# Redesigning an antibody Fv against an SHSP domain

The target is an SHSP domain-containing protein from the TACK group.

Target sequence (residues cited without a prefix): MVDQIKLSMDIPGVEKKNLELKVSEKTVIVRASAVIGKRNVHYYRRIDLPVEIDPDSVKARLTAGVLEITARIKPRGFREVTVE

Starting Fv (H: for heavy and L: for light, each chain numbered sequentially): VH: EVQLVESGGGLVQPGGSLRLSCAASGFTISEYDIHWVRQAPGKGLEWVARILPQYGYRNYADSVKGRFTISADTSKNTAYLQMNSLRAEDTAVYYCARNDFYNLSGYLDYWGQGTLVTVSS VL: DIQMTQSPSSLSASVGDRVTITCRASQDIYQNLAWYQQKPGKAPKLLIYSGDSLQSGVPSRFSGSGSGTDFTLTISSLQPEDFATYYCQQDIGSPPTFGQGTKVEIK

Every structure and outcome here is a model's prediction, not a laboratory measurement.

## Threonine in place of H:Ser105, isoleucine in place of L:Gly93

H:Ser105 grazes Ile47, and L:Gly93 grazes Asp48. What's your call on this pair: keep, cut, or indifferent?

Keep; predicted binding improves, and this design becomes the incumbent on which further swaps are made. H:Thr105 brushes Arg45, while L:Ile93 has no lasting contact. The pose shifts: H:Tyr55 trades Val2 and a Gln4 hydrogen bond for Ile5 and Pro50, H:Phe101 reaches Ile47, and H:Arg50 leaves Pro50. This hydrophobic repacking may explain the gain, though neither swap can be credited alone.

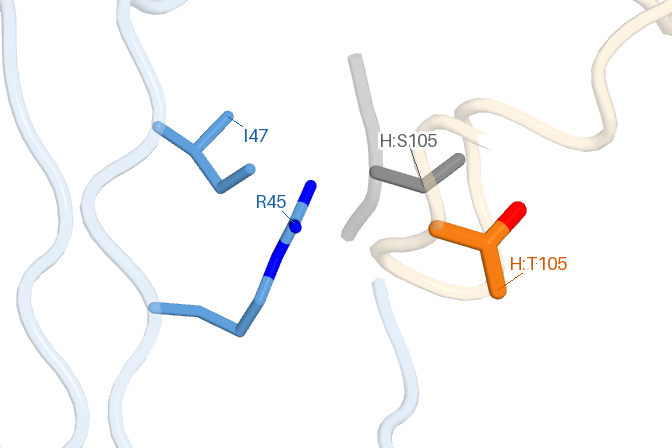
Threonine (orange) in place of H:Ser105 (gray), with target Arg45 and Ile47 (blue). The close-ups each come from a single predicted structure, whose polar contacts are dashed; some don't hold up in repeat predictions, and the text doesn't count them.

## Isoleucine in place of H:Tyr55, tryptophan in place of H:Thr105

H:Tyr55 rests against Ile5, Pro50, Val51 and Ile73, while H:Thr105 just reaches Arg45. Which way do these swaps shift affinity?

Downward; predicted affinity drops sharply, and the incumbent stays. No reliable pose emerges. Isoleucine may cover too little of the tyrosine's patch, or tryptophan may crowd its neighbours.

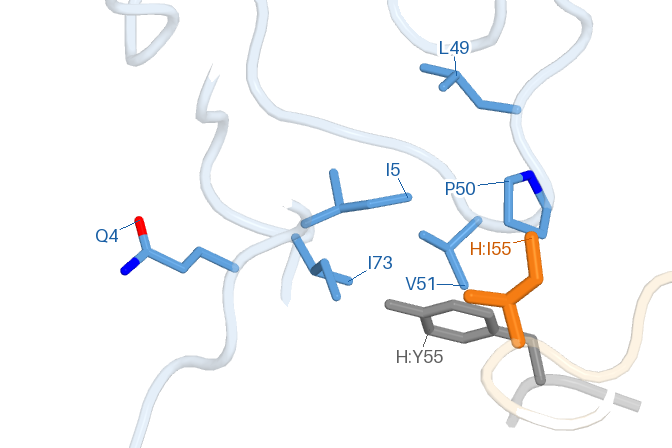
Isoleucine in place of H:Tyr55, overlaid on the earlier pose near Ile5, Pro50, Val51 and Ile73.

## Serine in place of H:Leu52, methionine in place of H:Phe101, threonine in place of H:Gly106

H:Leu52 touches Pro50, H:Phe101 touches Ile47 and Pro50, and H:Gly106 skims Arg45. What's the effect on binding?

Negative, and strongly so in the prediction. The design is dropped, with no dependable pose to inspect. Weaker packing around Pro50 is one plausible cause, and losing glycine's backbone freedom is another.

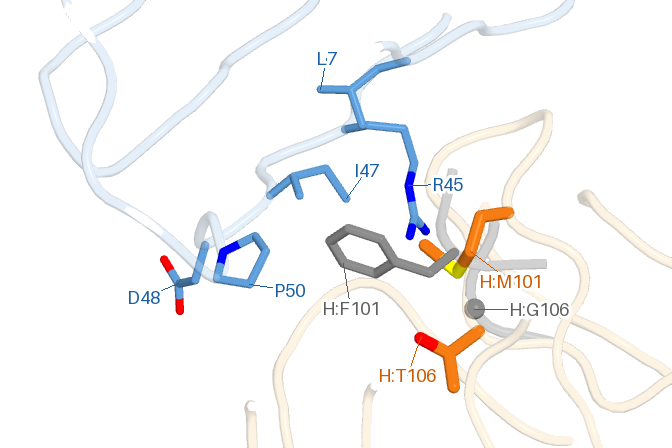
Methionine in place of H:Phe101 and threonine in place of H:Gly106, overlaid on the earlier pose near Arg45, Ile47 and Pro50.

## Isoleucine in place of H:Tyr57

H:Tyr57, in CDR-H2, lies against Pro50. Is this swap one to keep, cut, or shrug at?

Cut; modelled binding is far worse, and the binder cannot be placed with confidence. Here a single swap is responsible. Aromatic rings stack well on proline, and branched isoleucine probably cannot supply that flat face.

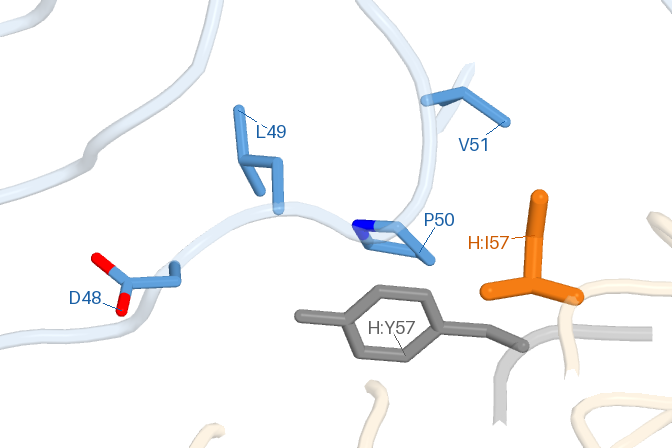
Isoleucine in place of H:Tyr57, beside Pro50 and Val51.

## Isoleucine in place of H:Phe101, leucine in place of H:Tyr102, valine in place of H:Asn103

In CDR-H3, H:Phe101 covers Ile47 and Pro50, H:Tyr102 pairs backbones with Ser8, and H:Asn103 also hydrogen-bonds to Ser8. Where does affinity go?

Steeply downward, the model predicts, so the incumbent holds. The pose is uncertain. Removing two rings and a polar side chain may unsettle the loop along the target's strand, but the effects cannot be separated.

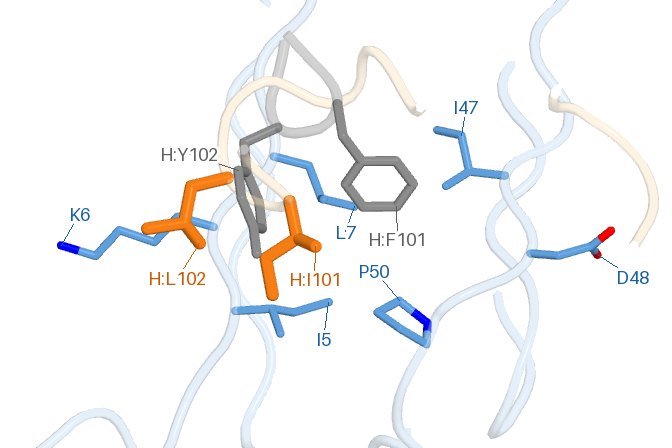
Leucine in place of H:Tyr102 and isoleucine in place of H:Phe101, near Ile5, Leu7, Ile47 and Pro50.

## Tyrosine in place of L:Gln31

L:Gln31, in CDR-L1, leans on Tyr43. What verdict describes the effect on binding?

Neutral, by prediction, so glutamine stays. The tyrosine meets Val41, and H:Thr105 gains a backbone hydrogen bond to Arg45. However, Arg45 loses its hydrogen bond with L:Asn32 and its salt bridge with L:Asp91. Gains and losses may cancel.

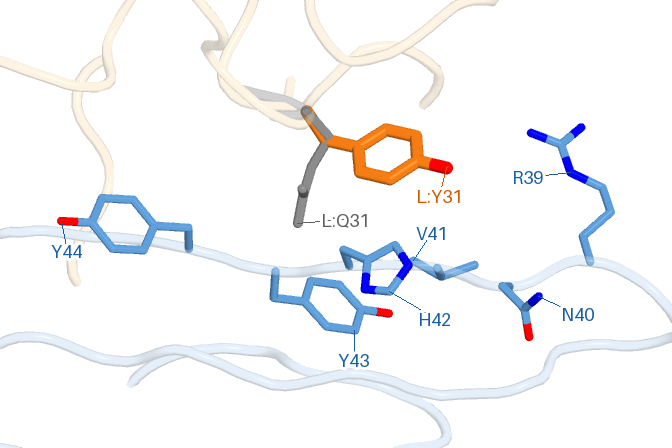
Tyrosine in place of L:Gln31, near Val41 and Tyr43.

## Methionine in place of H:Leu104

H:Leu104 nestles among Leu7, Ser8, Met9 and Ile47, its backbone hydrogen-bonding to Ser8 and Arg45. Keep, cut, or indifferent?

Keep; computed binding improves greatly, making this the incumbent. Methionine has the same partners, so the contacts do not explain the gain. Its flexible, unbranched chain may fit this hydrophobic site more comfortably.

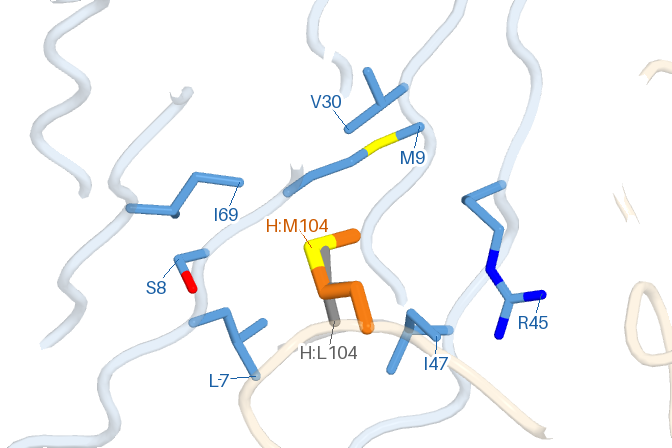
Methionine in place of H:Leu104, among Leu7, Ser8, Met9 and Ile47.

## Tyrosine in place of H:Leu52, tryptophan in place of L:Tyr30

H:Leu52 sits on Pro50, while L:Tyr30 hydrogen-bonds to Arg31 and contacts His42 and Tyr44. In which direction does affinity move?

Downward; it likely falls a long way, and both swaps are discarded. No trustworthy pose results. Either larger side chain could clash, and tryptophan lacks the hydroxyl that probably engages Arg31.

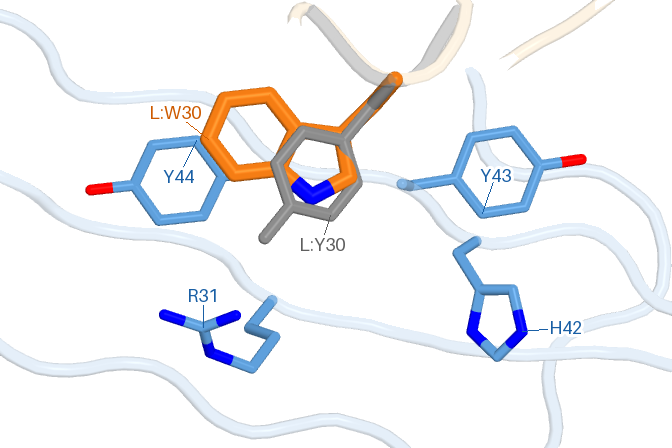
Tryptophan in place of L:Tyr30, overlaid on the earlier pose near Arg31, His42 and Tyr44.

## Threonine in place of H:Tyr102, valine in place of H:Met104

H:Tyr102 touches Ile5, H:Met104 fills the site by Leu7, Met9 and Ile47, and both pair backbones with Ser8. What's the effect?

Negative; predicted binding is much weaker, and the incumbent stands. The model finds no convincing pose. These short, beta-branched residues may fail to reach the hydrophobic surfaces their predecessors cover.

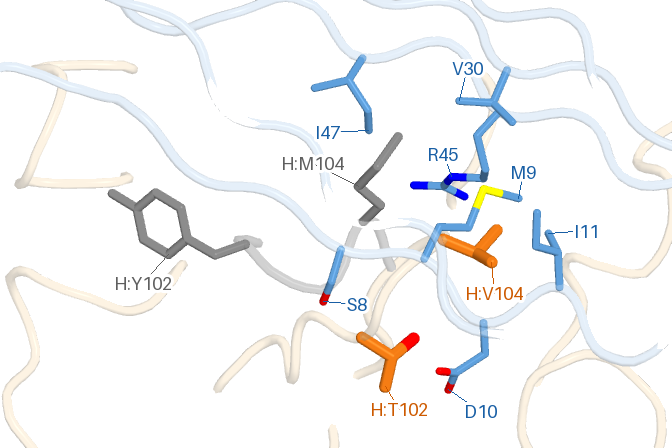
Valine in place of H:Met104 and threonine in place of H:Tyr102, overlaid on the earlier pose near Ser8, Met9 and Ile47.

## Threonine in place of H:Arg58, arginine in place of H:Asn103, tyrosine in place of L:Asp52

H:Arg58 has no regular target partner, H:Asn103 hydrogen-bonds to Ser8, and L:Asp52 forms a salt bridge with Arg39. Would you keep this trio, cut it, or call it even?

Keep; modelled binding improves, and all three swaps enter the incumbent. H:Thr58 remains unengaged, while H:Arg103 forms a salt bridge with Asp10. L:Tyr52 lies across Arg39 and Val41 and hydrogen-bonds to Tyr43, and L:Gln31 gains Val41. The tyrosine's broader contact may help, though its contribution is not isolated.

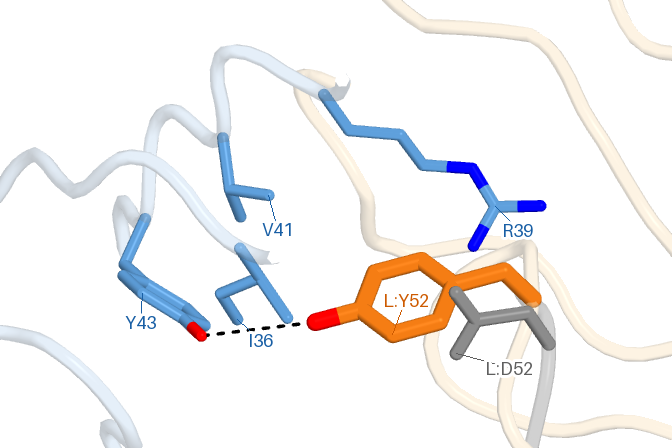
Tyrosine in place of L:Asp52, near Arg39, Val41 and Tyr43.

## Lysine in place of H:Arg103

H:Arg103 pairs its charge with Asp10. Which way does lysine push affinity?

Neither way; affinity is likely unchanged, and arginine remains. Lysine only brushes Ser8 and Met9. Losing the Asp10 salt bridge costs so little that it probably does not account for the previous gain.

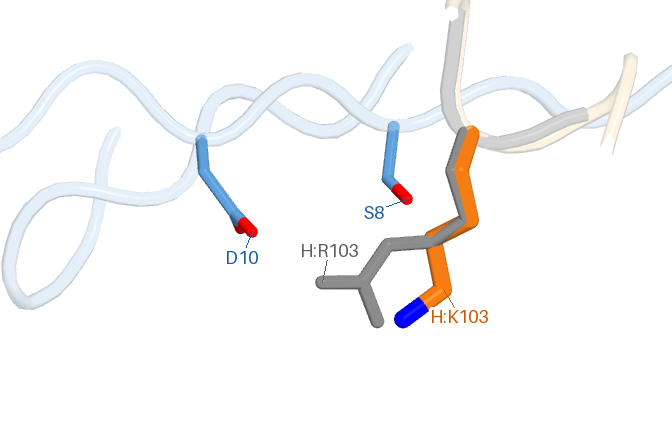
Lysine in place of H:Arg103, near Ser8 and Asp10.

## Isoleucine in place of H:Tyr57, leucine in place of H:Phe101, glutamate in place of L:Tyr30

Both heavy-chain rings touch Pro50, H:Phe101 also meets Ile47, and L:Tyr30 engages Arg31 and Tyr44. Can you sum up the effect?

Negative; computed binding is far poorer, so the design is set aside. In a shifted pose, H:Ile57 moves to Val51, H:Leu101 retains only Pro50, and L:Glu30 touches and hydrogen-bonds to Tyr44 but loses Arg31. H:Tyr55 also leaves Pro50 and Val51. The H:Tyr57 swap, harmful alone earlier, probably contributes.

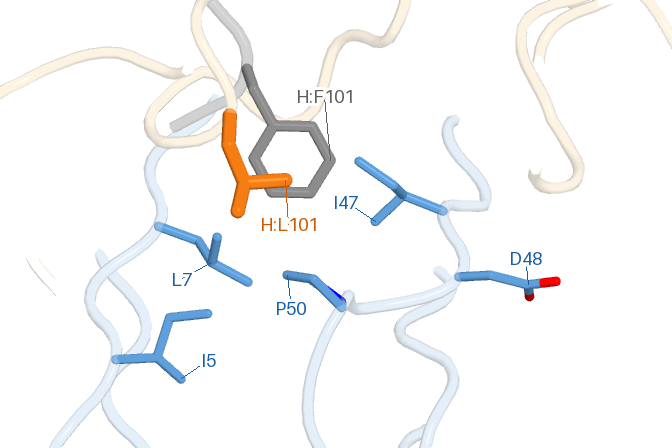
Leucine in place of H:Phe101, near Ile47 and Pro50.

## Serine in place of H:Tyr102, phenylalanine in place of H:Arg103, methionine in place of L:Tyr52

H:Tyr102 contacts Ile5 and Ser8, H:Arg103 pairs with Asp10, and L:Tyr52 meets Arg39, Val41 and Tyr43. Your call: keep, cut, or indifferent?

Cut; predicted binding worsens greatly. The pose moves, and H:Ser102 keeps the Ser8 backbone bond but loses Ile5. H:Phe103 merely skims Ser8 and Met9, L:Met52 finds no stable partner, and H:Met104 loses Met9. The combined loss of packing is the likely cause.

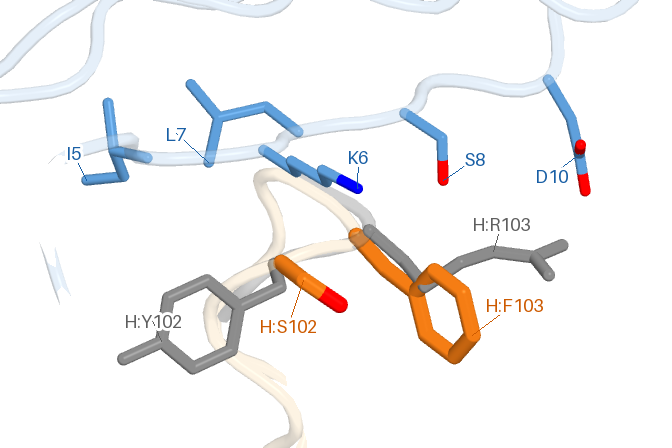
Serine in place of H:Tyr102 and phenylalanine in place of H:Arg103, near Ile5, Ser8 and Asp10.

## Phenylalanine in place of L:Gln31

L:Gln31 now rests on Val41. Does affinity rise or fall?

Neither; expected affinity is about level, and the incumbent is retained. The ring touches Val41 and His42, but L:Tyr52 loses its hydrogen bond to Tyr43. As with tyrosine here, an aromatic seems only to exchange one interaction for another.

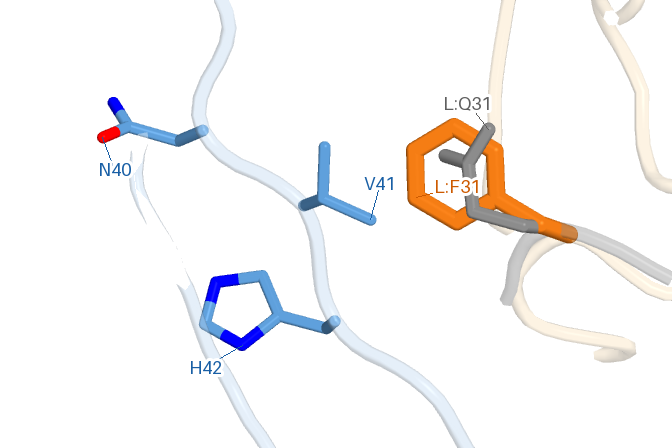
Phenylalanine in place of L:Gln31, beside Val41 and His42.

## Tryptophan in place of H:Phe101

H:Phe101 spans Ile47 and Pro50. What does a larger ring do to binding?

Neutral is the prediction, so phenylalanine stays. Tryptophan keeps both contacts and adds Leu7, while H:Tyr55 loses Ile73 and H:Tyr102 loses Ile5. The extra bulk apparently fits at its neighbours' expense.

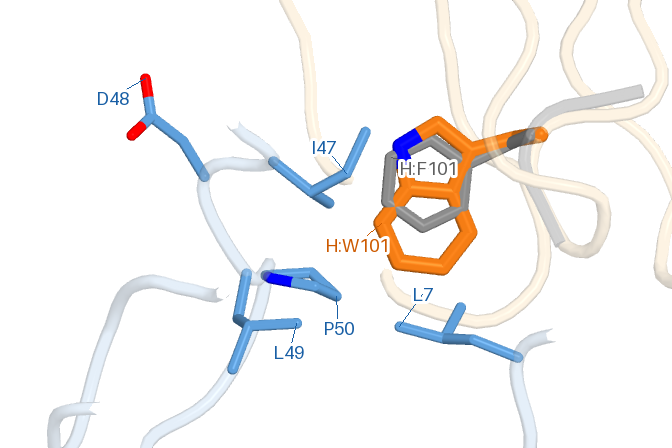
Tryptophan in place of H:Phe101, near Leu7, Ile47 and Pro50.

## What the target wants

The best design carries H:Thr58, H:Arg103, H:Met104, H:Thr105, L:Tyr52 and L:Ile93. It has a confidently modelled interface and is predicted to bind far better than the start.

Its sequence: VH: EVQLVESGGGLVQPGGSLRLSCAASGFTISEYDIHWVRQAPGKGLEWVARILPQYGYTNYADSVKGRFTISADTSKNTAYLQMNSLRAEDTAVYYCARNDFYRMTGYLDYWGQGTLVTVSS VL: DIQMTQSPSSLSASVGDRVTITCRASQDIYQNLAWYQQKPGKAPKLLIYSGYSLQSGVPSRFSGSGSGTDFTLTISSLQPEDFATYYCQQDIISPPTFGQGTKVEIK

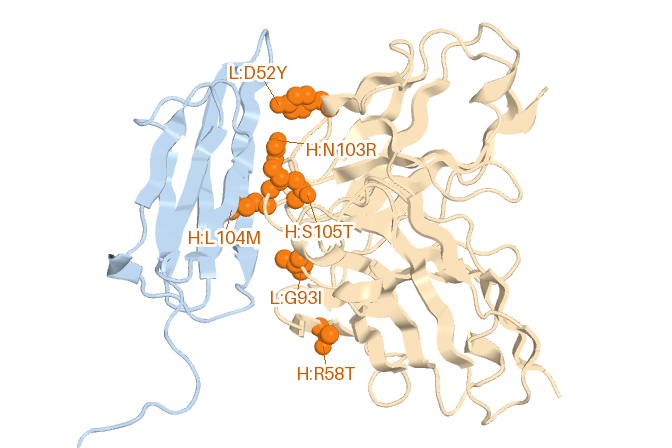
The final complex, with the target pale blue, the binder pale orange and the changed side chains as orange spheres.

The predictions favor a CDR-H3 that pairs its backbone with Ser8 and sets H:Met104 among Leu7, Met9 and Ile47; that methionine is the only gain traced to a single swap. Around Pro50 they favor hydrophobic cover from H:Leu52, H:Tyr55, H:Tyr57 and either phenylalanine or tryptophan at H:101, with H:Tyr102 on Ile5.

On the light chain, the favored design uses L:Tyr30 and L:Tyr52 for both packing and hydrogen bonds, while L:Asn32 and L:Asp91 hold Arg45. L:31 tolerates glutamine, tyrosine or phenylalanine, and H:103 accepts arginine or lysine.

The predictions chiefly warn against trading interface aromatics for smaller, nonaromatic side chains. Every design that does so fares far worse, although only at H:Tyr57 is such a swap tested alone.